The starting design is an antibody Fv directed at a PRC-barrel protein from Euryarchaeota.

Target: MKNQITDLIGLKIYSENGMFIGEVDDIILDIDSKRIDALAVGKLNPEVMEIKSHKGVKIPYRLVKSISDVIVIRHIPHMFRNEGEL

Starting design: VH: EVQLVESGGGLVQPGGSLRLSCAASGFTFSNSYMNWVRQAPGKGLEWVGEIGNEFDGYTTHYAESVKGRFTISRDDSKNSLYLQMNSLKTEDTAVYYCARVLAGFNSDGNPYFTFDPWGQGTTVTVSS VL: DIVMTQTPLSLSVTPGQPASISCKSSQSIDPDLADMYFNWVLQKPGQSPQRLIYEVSNRASGVPDRFSGSGSGTDFTLKISRVEAEDVGVYYCMQPFEKSTFGQGTKLEIK

Modelled complex:
């Protein structure tokens, strides 16, 4: 993973039940622990939530189940197309 | 205005049946995860169950105390949530609330999940 | 199943004094998820429950700044810096994870 942090930028994120979440826009690091803290998602799939009311989201890295051509995250209960607030 | 209004409560004998309704307005009901919560007289809040939205496949979950006896359903064309209660017991006596799970992302971009709004409640009394 | 335990179950507070309520969960939500789902709910006398705090520390609309939430993982605290008469009611911690769970409630009264 050492030389693969930048390889995450632009990958599509899916939930394990197949819902497209969005694309990785940036990587958030915890410098103290030297670990990836979260994946920043700037372009969110509008089917996940009301896009006009949100400014960007963080997906905690501990939710990642696998990384290949895409990123798969664990199921987050209530996430699918639920109305959000900012 | 976002609102939930329960109805259909009443007096029922043990072993009987009752159907509660929850009418929703002021939000896109078909996108919502909906819950039933009850409160026995003088007691705390107890979750009864949940039904997911269309994208979740209308998946239901129930508290063990009601599983097999209660059925949650919804009609998105009518903005309505239902609780069918069968084989009622005296311990089912409670005020029944419906509540929406509101999901969002705060200003930092972190997801959060909460119950908002709650309905006003409808009273079910199960006694001889 | 997750059990949420509140301490104390009852508080009697002189107006203007602080109050503190603890909520501890028994297990099992991944610590990274727990904070997303952690809420405080207030039920005032004769009323339905209402949202008070979401995501551990965010006040719902209209909640005064004397209310504050803190904690993470399995240990959470609600504080009221100066209790007022309108704060009377029952406070519940809760989390709307797969099977939603409530604490037992903490009844706040004015002494």
């Amino acid at each position: 993973m050492k030389n693969q942090i930048t390889d995450l930028i632009g990958l599509k994120i899916y939930s394990e039940n197949g819902m497209f979440i969005g694309e990785v826009d940036d990587i958030i690091l915890d410098i103290d622990s030297k670990r990836i803290d979260a994946l920043a998602v700037g372009k969110l799939n509008p089917e996940v939530m009301e896009i006009k009311s949100h400014k960007g989201v963080k997906i905690p890295y501990r939710l990642v189940k696998s990384i290949s051509d895409v990123i798969v995250i664990r199921h987050i209960p209530h996430m699918f197309r639920n109305e959000g607030e900012l | 205005e976002v609102q939930l209004v329960e109805s259909g409560g009443g007096l029922v004998q043990p072993g009987g049946s009752l159907r509660l309704s929850c009418a929703a307005s002021g939000f896109t009901f078909s996108n919502s995860y909906m819950n039933w919560v009850r409160q026995a007289p003088g007691k705390g809040l107890e979750w009864v169950g949940e039904i997911g939205n269309e994208f979740d496949g209308y998946t239901t979950h129930y508290a063990e105390s009601v599983k097999g006896r209660f059925t949650i359903s919804r009609d998105d064309s009518k903005n309505s949530l239902y609780l069918q209660m069968n084989s009622l017991k005296t311990e089912d006596t409670a005020v029944y609330y419906c509540a929406r799970v509101l999901a969002g992302f705060n200003s930092d971009g972190n997801p959060y999940f909460t119950f908002d709004p709650w309905g006003q409640g409808t009273t079910v009394t199960v006694s001889s | 199943d997750i059990v949420m335990t509140q301490t104390p179950l009852s508080l009697s507070v002189t107006p203007g004094q602080p109050a503190s309520i603890s909520c501890k969960s028994s297990q099992s939500i991944d610590p990274d998820l727990a904070d997303m789902y952690f809420n405080w709910v207030l039920q005032k006398p004769g009323q339905s429950p209402q949202r008070l705090i979401y995501e551990v520390s965010n006040r719902a609309s209209g909640v005064p700044d004397r209310f504050s939430g803190s904690g993470s993982g399995t240990d959470f605290t609600l504080k009221i810096s100066r209790v007022e008469a309108e704060d009377v009611g029952v406070y519940y911690c809760m989390q709307p994870f797969e099977k939603s769970t409530f604490g037992q409630g903490t009844k706040l009264e004015i002494k």

Every structure and outcome here is a computational prediction, untested by experiment. Numbering is sequential along each chain; binder residues are marked VH or VL, and unmarked residues are the target's.

The Fv sits over a loop near the target's C-terminus. VH Tyr33, VH Glu50, VH Val101 and VH Phe113 surround His78, VH Phe55 lies against Arg81, and VL Asp30 forms a salt bridge with Arg74. The third VH loop also reaches Met49, Val57 and Lys58. This design is our reference, and mutations carry forward only when a variant replaces it.

## Round 1

Problem: What happens with threonine in place of VH Ala103 and alanine in place of VL Tyr37?

Solution: Predicted affinity is about unchanged. The threonine hydrogen-bonds to Asn82 and the His78 backbone, replacing a backbone bond to Glu83, while VL Ala37 loses the tyrosine's hold on Pro77. Gains and losses may cancel.

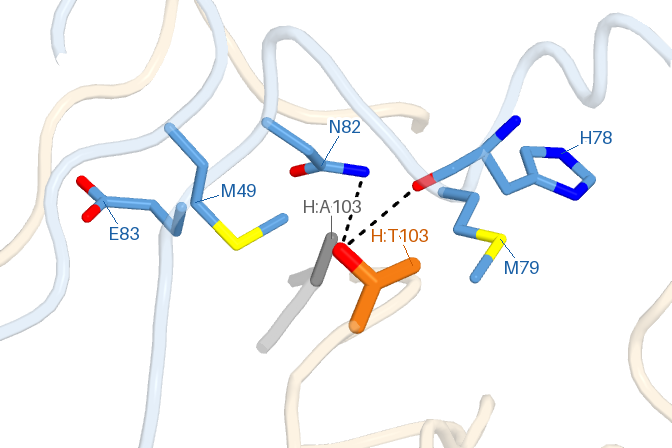
Threonine (orange) in place of VH Ala103 (gray), with target His78, Asn82 and Glu83 (blue). Here and below, any dashes link polar atoms that lie close in one sampled model; the text goes by what most predictions agree on, which may be fewer bonds.

## Round 2

Problem: What about glutamate in place of VH Phe55, tyrosine in place of VH Asp108 and histidine in place of VL Phe97?

Solution: The set is predicted to be harmless, without real gain. VH Glu55 forms a salt bridge with Arg81, perhaps offsetting the lost aromatic packing against Met19, Arg81 and Pro77.

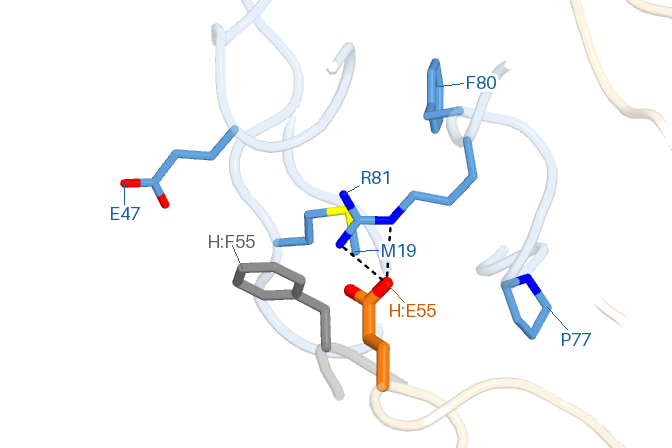
Glutamate in place of VH Phe55, with target Met19 and Arg81.

## Round 3

Problem: How do glutamine in place of VH Asn31, tryptophan in place of VH Asn53 and tyrosine in place of VH Gly109 fare?

Solution: The calculation disfavors them. The new rings rest against Arg81 and Lys58, but hydrogen bonds to the backbones of Phe80, Arg81 and Lys58 disappear. Packing on these flexible side chains seems a poor exchange.

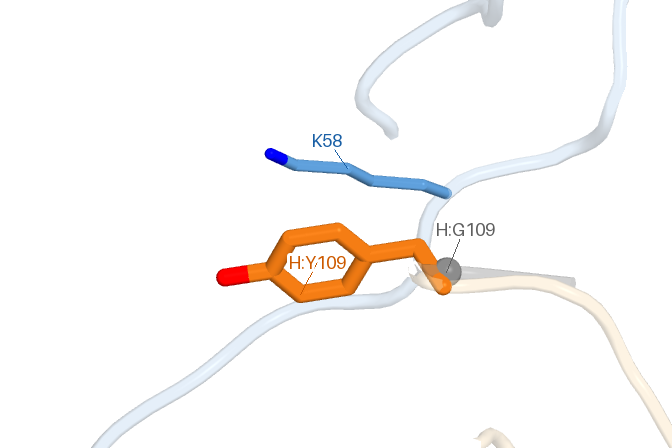
Tyrosine in place of VH Gly109, with target Lys58 and the old binder overlaid on the new pose.

## Round 4

Problem: What follows from glutamine in place of VH Gly52 and leucine in place of VH Ala103?

Solution: The pair is predicted to impair binding. The alanine contacts Asn82 and Glu83 in the reference, but the variant cannot be placed reliably, so contacts offer no explanation.

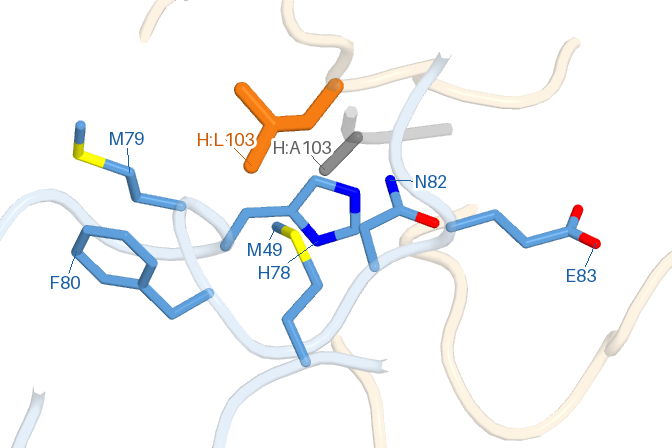
Leucine in place of VH Ala103, with target Met79, Asn82 and Glu83.

## Round 5

Problem: Take tryptophan in place of VH Tyr33, tyrosine in place of VH Val101 and glycine in place of VH Asp108. What changes?

Solution: Predicted affinity decreases. Both larger side chains still touch His78, and VH Tyr101 adds a hydrogen bond to it, but VH Phe113 loses its contact there. The pocket may be overcrowded.

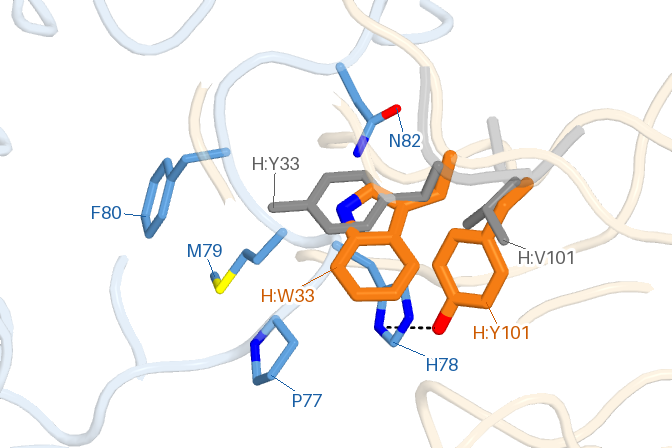
Tryptophan in place of VH Tyr33 and tyrosine in place of VH Val101, with target Pro77 and His78.

## Round 6

Problem: What do you expect from methionine in place of VH Phe113 and tyrosine in place of VL Asp32?

Solution: Together they are predicted to be harmful. Removing the ring that lies against Ile76 and His78 could matter, but the new pose is too uncertain to tell.

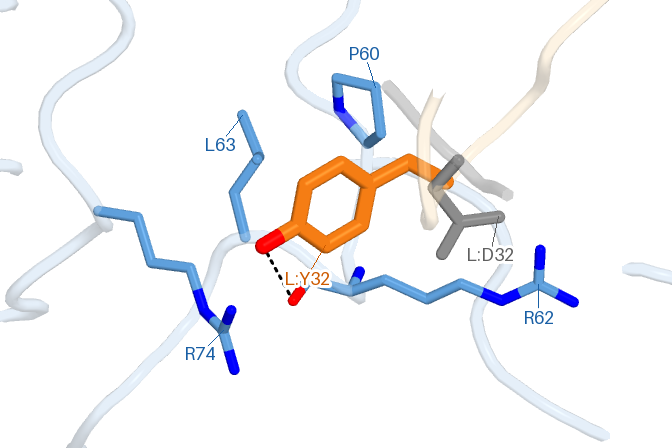
Tyrosine in place of VL Asp32, with target Arg62 and Arg74.

## Round 7

Problem: And if tyrosine in place of VL Asp32 comes with tyrosine in place of VH Asp108?

Solution: This too is disfavored by the calculation. VL Tyr32 gains packing against Pro60 and Arg62, while VH Tyr108, like the aspartate, only grazes Lys58. Removing two negative charges near basic residues may outweigh the added contact.

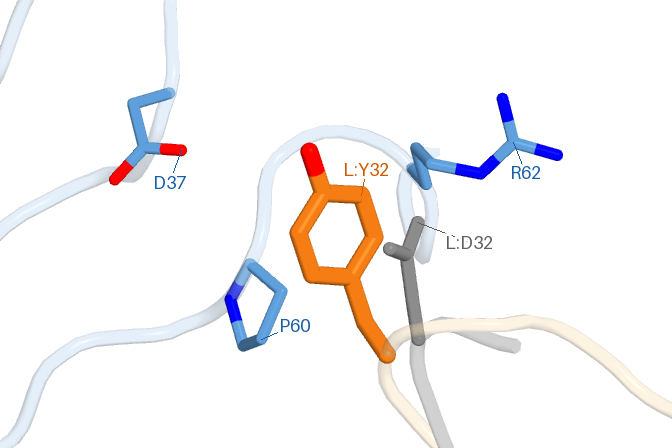
Tyrosine in place of VL Asp32, with target Pro60 and Arg62.

## Round 8

Problem: What comes of glutamine in place of VH Asn31 and tryptophan in place of both VH Gly109 and VH Asn110?

Solution: Predicted binding stays about level. VH Trp109 spreads over Lys55, Gly56 and Val57, and VH Trp110 reaches Pro60. Losing the glycine's backbone bond to Lys58 may offset this new surface.

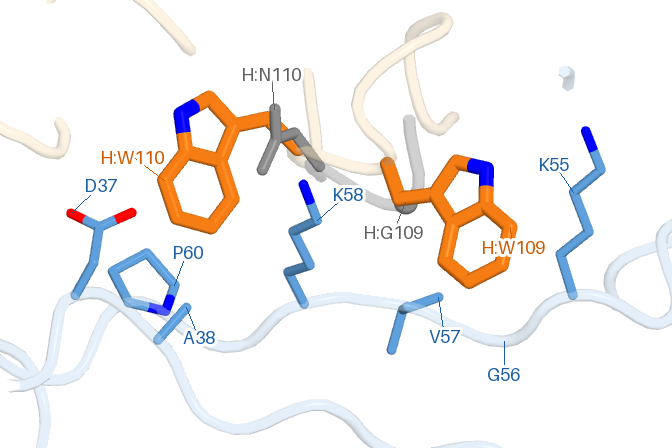
Tryptophans in place of VH Gly109 and VH Asn110, with target Val57, Lys58 and Pro60.

## Round 9

Problem: What is the effect of histidine in place of VH Phe27 and threonine in place of VH Val101?

Solution: The pair is predicted to be neutral. Threonine, shaped much like valine, preserves the packing against His78, and the replaced phenylalanine has little contact to lose.

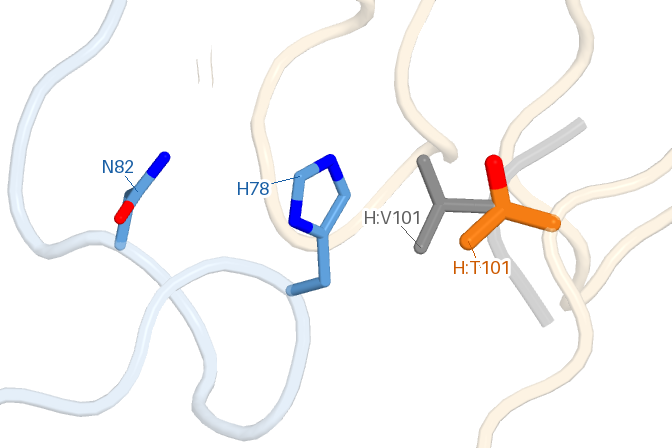
Threonine in place of VH Val101, with target His78 and Asn82.

## Round 10

Problem: How about glycine in place of VH Pro111 and proline in place of VL Asp32?

Solution: Predicted affinity decreases sharply, and no dependable pose emerges. The original residues only brush Lys58 and Arg62. Since glycine frees a backbone and proline restricts it, altered loop shape is a plausible cause.

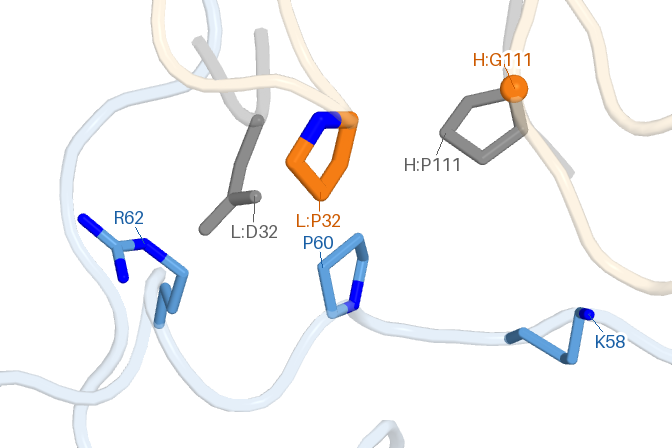
Glycine in place of VH Pro111 and proline in place of VL Asp32, overlaid on the earlier pose with target Lys58, Pro60 and Arg62.

## Round 11

Problem: Consider tyrosine in place of VH Ser32, phenylalanine in place of VH Ala103 and glutamine in place of VH Gly104. What results?

Solution: The trio is predicted to improve binding and becomes the reference. VH Phe103 trades the alanine's contacts with Asn82 and Glu83 for Val48 and Met79, and VH Gln104 settles against Met49; VH Tyr32 has no stable partner. Covering this hydrophobic patch probably helps, though no mutation can be credited alone.

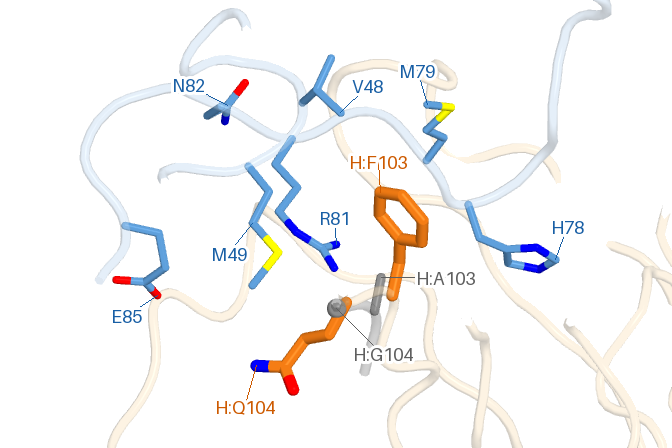
Phenylalanine in place of VH Ala103 and glutamine in place of VH Gly104, with target Val48, Met49 and Met79.

## Round 12

Problem: What happens with leucine in place of VH Asn31, tyrosine in place of VL Pro31 and glutamine in place of VL Leu33?

Solution: They are predicted to impair binding. The pose shifts, VH Leu31 loses Arg81, and VL Gln33 meets Arg62 instead of the leucine's partners, Arg74 and Ile76. VH Phe103 also leaves Val48, so lost hydrophobic contact may contribute.

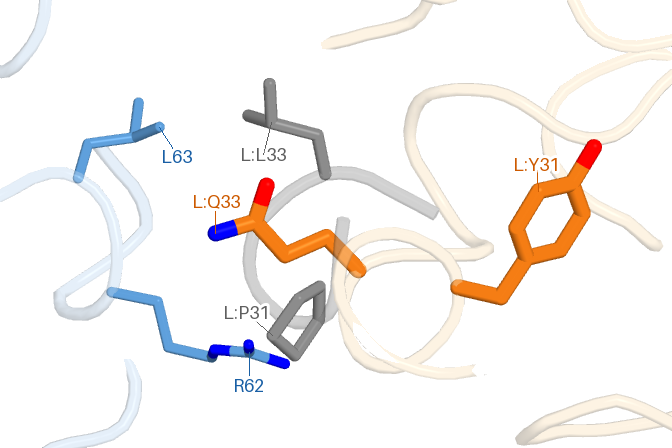
Glutamine in place of VL Leu33 and tyrosine in place of VL Pro31, with target Arg62 and Leu63 and the old binder overlaid on the new pose.

## Round 13

Problem: How do asparagine in place of VH Gln104 and valine in place of VL Phe97 fare?

Solution: Predicted affinity increases, and both join the reference. The shorter amide keeps Met49, the valine gives up the ring's contact with Pro77, and VL Asp32 gains packing against Arg74. These modest changes do not clearly explain the gain.

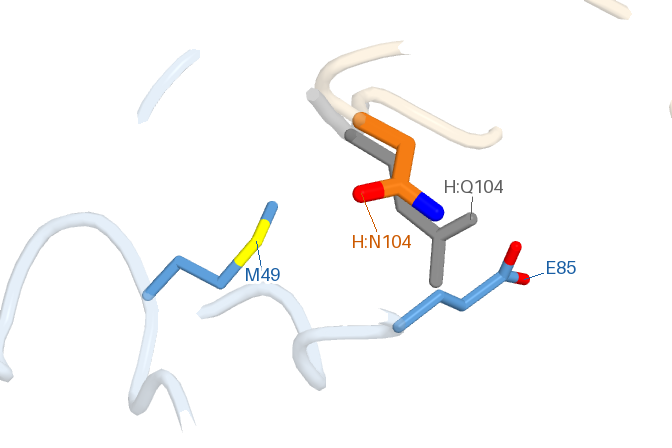
Asparagine in place of VH Gln104, with target Met49 and Glu85.

## Round 14

Problem: What do you expect from histidine in place of VH Phe27 and aspartate in place of VH Pro111?

Solution: The calculation strongly disfavors them and leaves the pose unresolved. The histidine is tolerated in round 9, so suspicion falls on losing the proline, which now rests against Pro60 and may brace its loop.

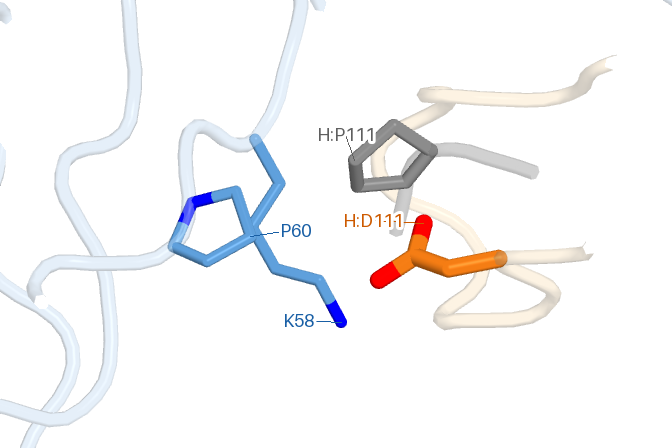
Aspartate in place of VH Pro111, with target Lys58 and Pro60.

## Round 15

Problem: What about lysine in place of VH Asn104, glutamine in place of VL Asp32 and leucine in place of VL Pro96?

Solution: The set is predicted to be harmful. VH Lys104 touches Glu85 instead of Met49, and VL Gln32 reduces the Arg74 salt bridge to a hydrogen bond. These losses seem to outweigh a new backbone bond from VL Leu96 to His78.

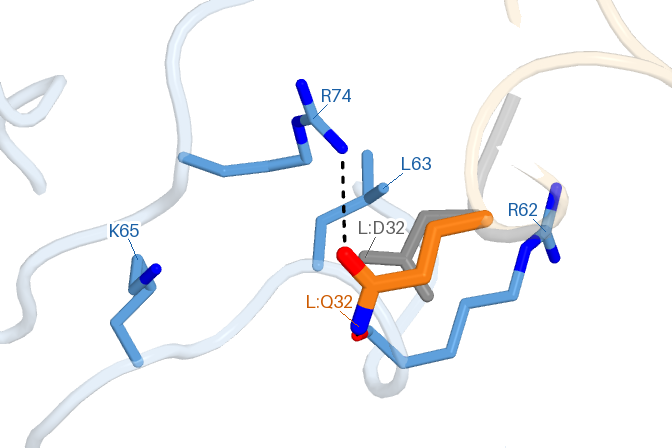
Glutamine in place of VL Asp32, with target Arg62 and Arg74.

## Round 16

Problem: What follows from arginine in place of VH Tyr112 and proline in place of VL Asp32?

Solution: Predicted affinity decreases greatly, with no trustworthy pose. In the reference, VH Tyr112 lacks a lasting contact, whereas VL Asp32 bonds to Arg62 and Arg74. Proline, having neither a charge nor a backbone NH, is the likelier cause.

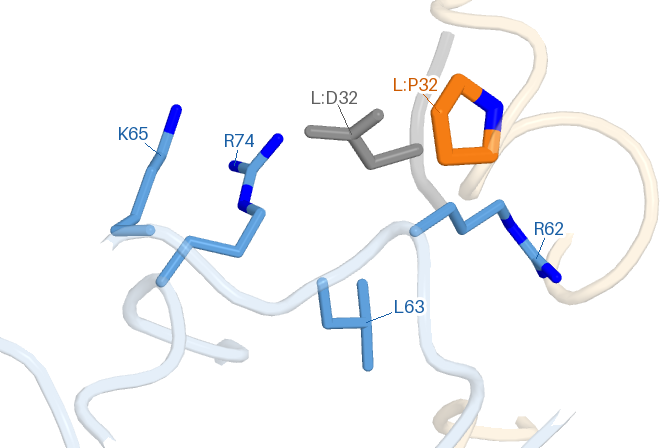
Proline in place of VL Asp32, overlaid on the earlier pose with target Arg62 and Arg74.

## Round 17

Problem: What comes of asparagine in place of VH Asp56 and tyrosine in place of VH Asn110?

Solution: The pair is favored by the calculation and enters the reference. Where VH Asn110 only skims Lys58, the tyrosine lies against Ala38 and Lys58 and hydrogen-bonds to Asp37. A ring with a polar tip suits this mixed surface and probably explains the gain, since VH position 56 stays out of steady contact.

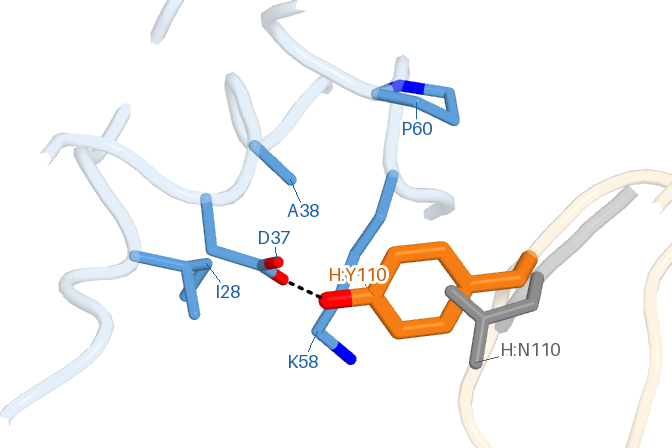
Tyrosine in place of VH Asn110, with target Asp37, Ala38 and Lys58.

## Round 18

Problem: What is the effect of leucine in place of VH Phe103 and glycine in place of VL Val97?

Solution: They are predicted to impair binding severely. The leucine keeps Met79 but exchanges Asn82 for Met49, while VH Tyr32 loses Asn82 and VH Thr28 loses its hydrogen bonds to Glu83. The hold on the target's tail appears to loosen, despite a backbone bond from VL Gly97 to His78.

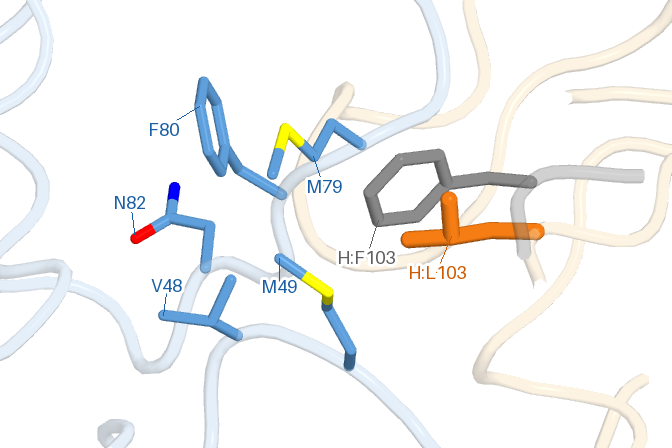
Leucine in place of VH Phe103, with target Met49, Met79 and Asn82.

## What the predictions favor

The best design comes from round 17. It has a confidently modelled interface and is predicted to bind far better than the start. It carries Tyr32, Asn56, Phe103, Asn104 and Tyr110 in VH, and Val97 in VL.

Final design: VH: EVQLVESGGGLVQPGGSLRLSCAASGFTFSNYYMNWVRQAPGKGLEWVGEIGNEFNGYTTHYAESVKGRFTISRDDSKNSLYLQMNSLKTEDTAVYYCARVLFNFNSDGYPYFTFDPWGQGTTVTVSS VL: DIVMTQTPLSLSVTPGQPASISCKSSQSIDPDLADMYFNWVLQKPGQSPQRLIYEVSNRASGVPDRFSGSGSGTDFTLKISRVEAEDVGVYYCMQPVEKSTFGQGTKLEIK

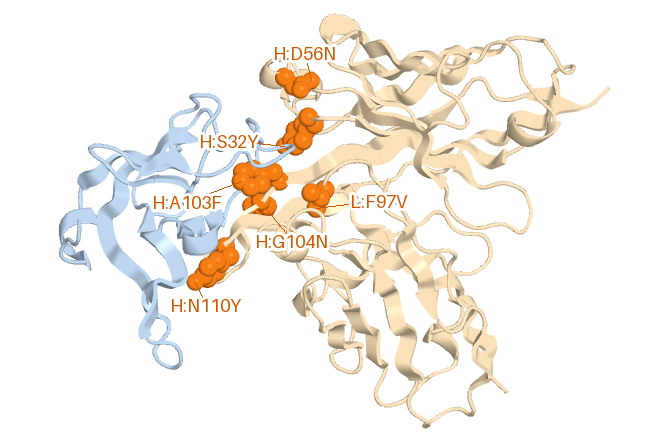
The final complex, with the target pale blue, the binder pale orange and side chains that differ from the start as orange spheres.

Because the mutations come in groups, preferences at single positions remain inferences. The predictions favor enclosing His78 with VH Tyr33 and VH Phe113, a hydrogen bond from VH Glu50, and a small branched residue at VH position 101. Along the target's tail, they favor an aromatic ring at VH position 103 against Met79, a short amide at VH position 104, and hydrogen bonds from VH Thr28 and VH Tyr32 to Glu83.

Elsewhere, they favor hydrophobic VH Phe105 against Leu44, Met49 and Val57, the backbone bond from VH Gly109 to Lys58, and VH Tyr110 reaching Asp37. Arg74 is best met by acidic side chains, here VL Asp30 and VL Asp32.

They argue against crowding His78, trading backbone hydrogen bonds for bulk, removing VH Pro111, or replacing VL Asp32, especially with proline.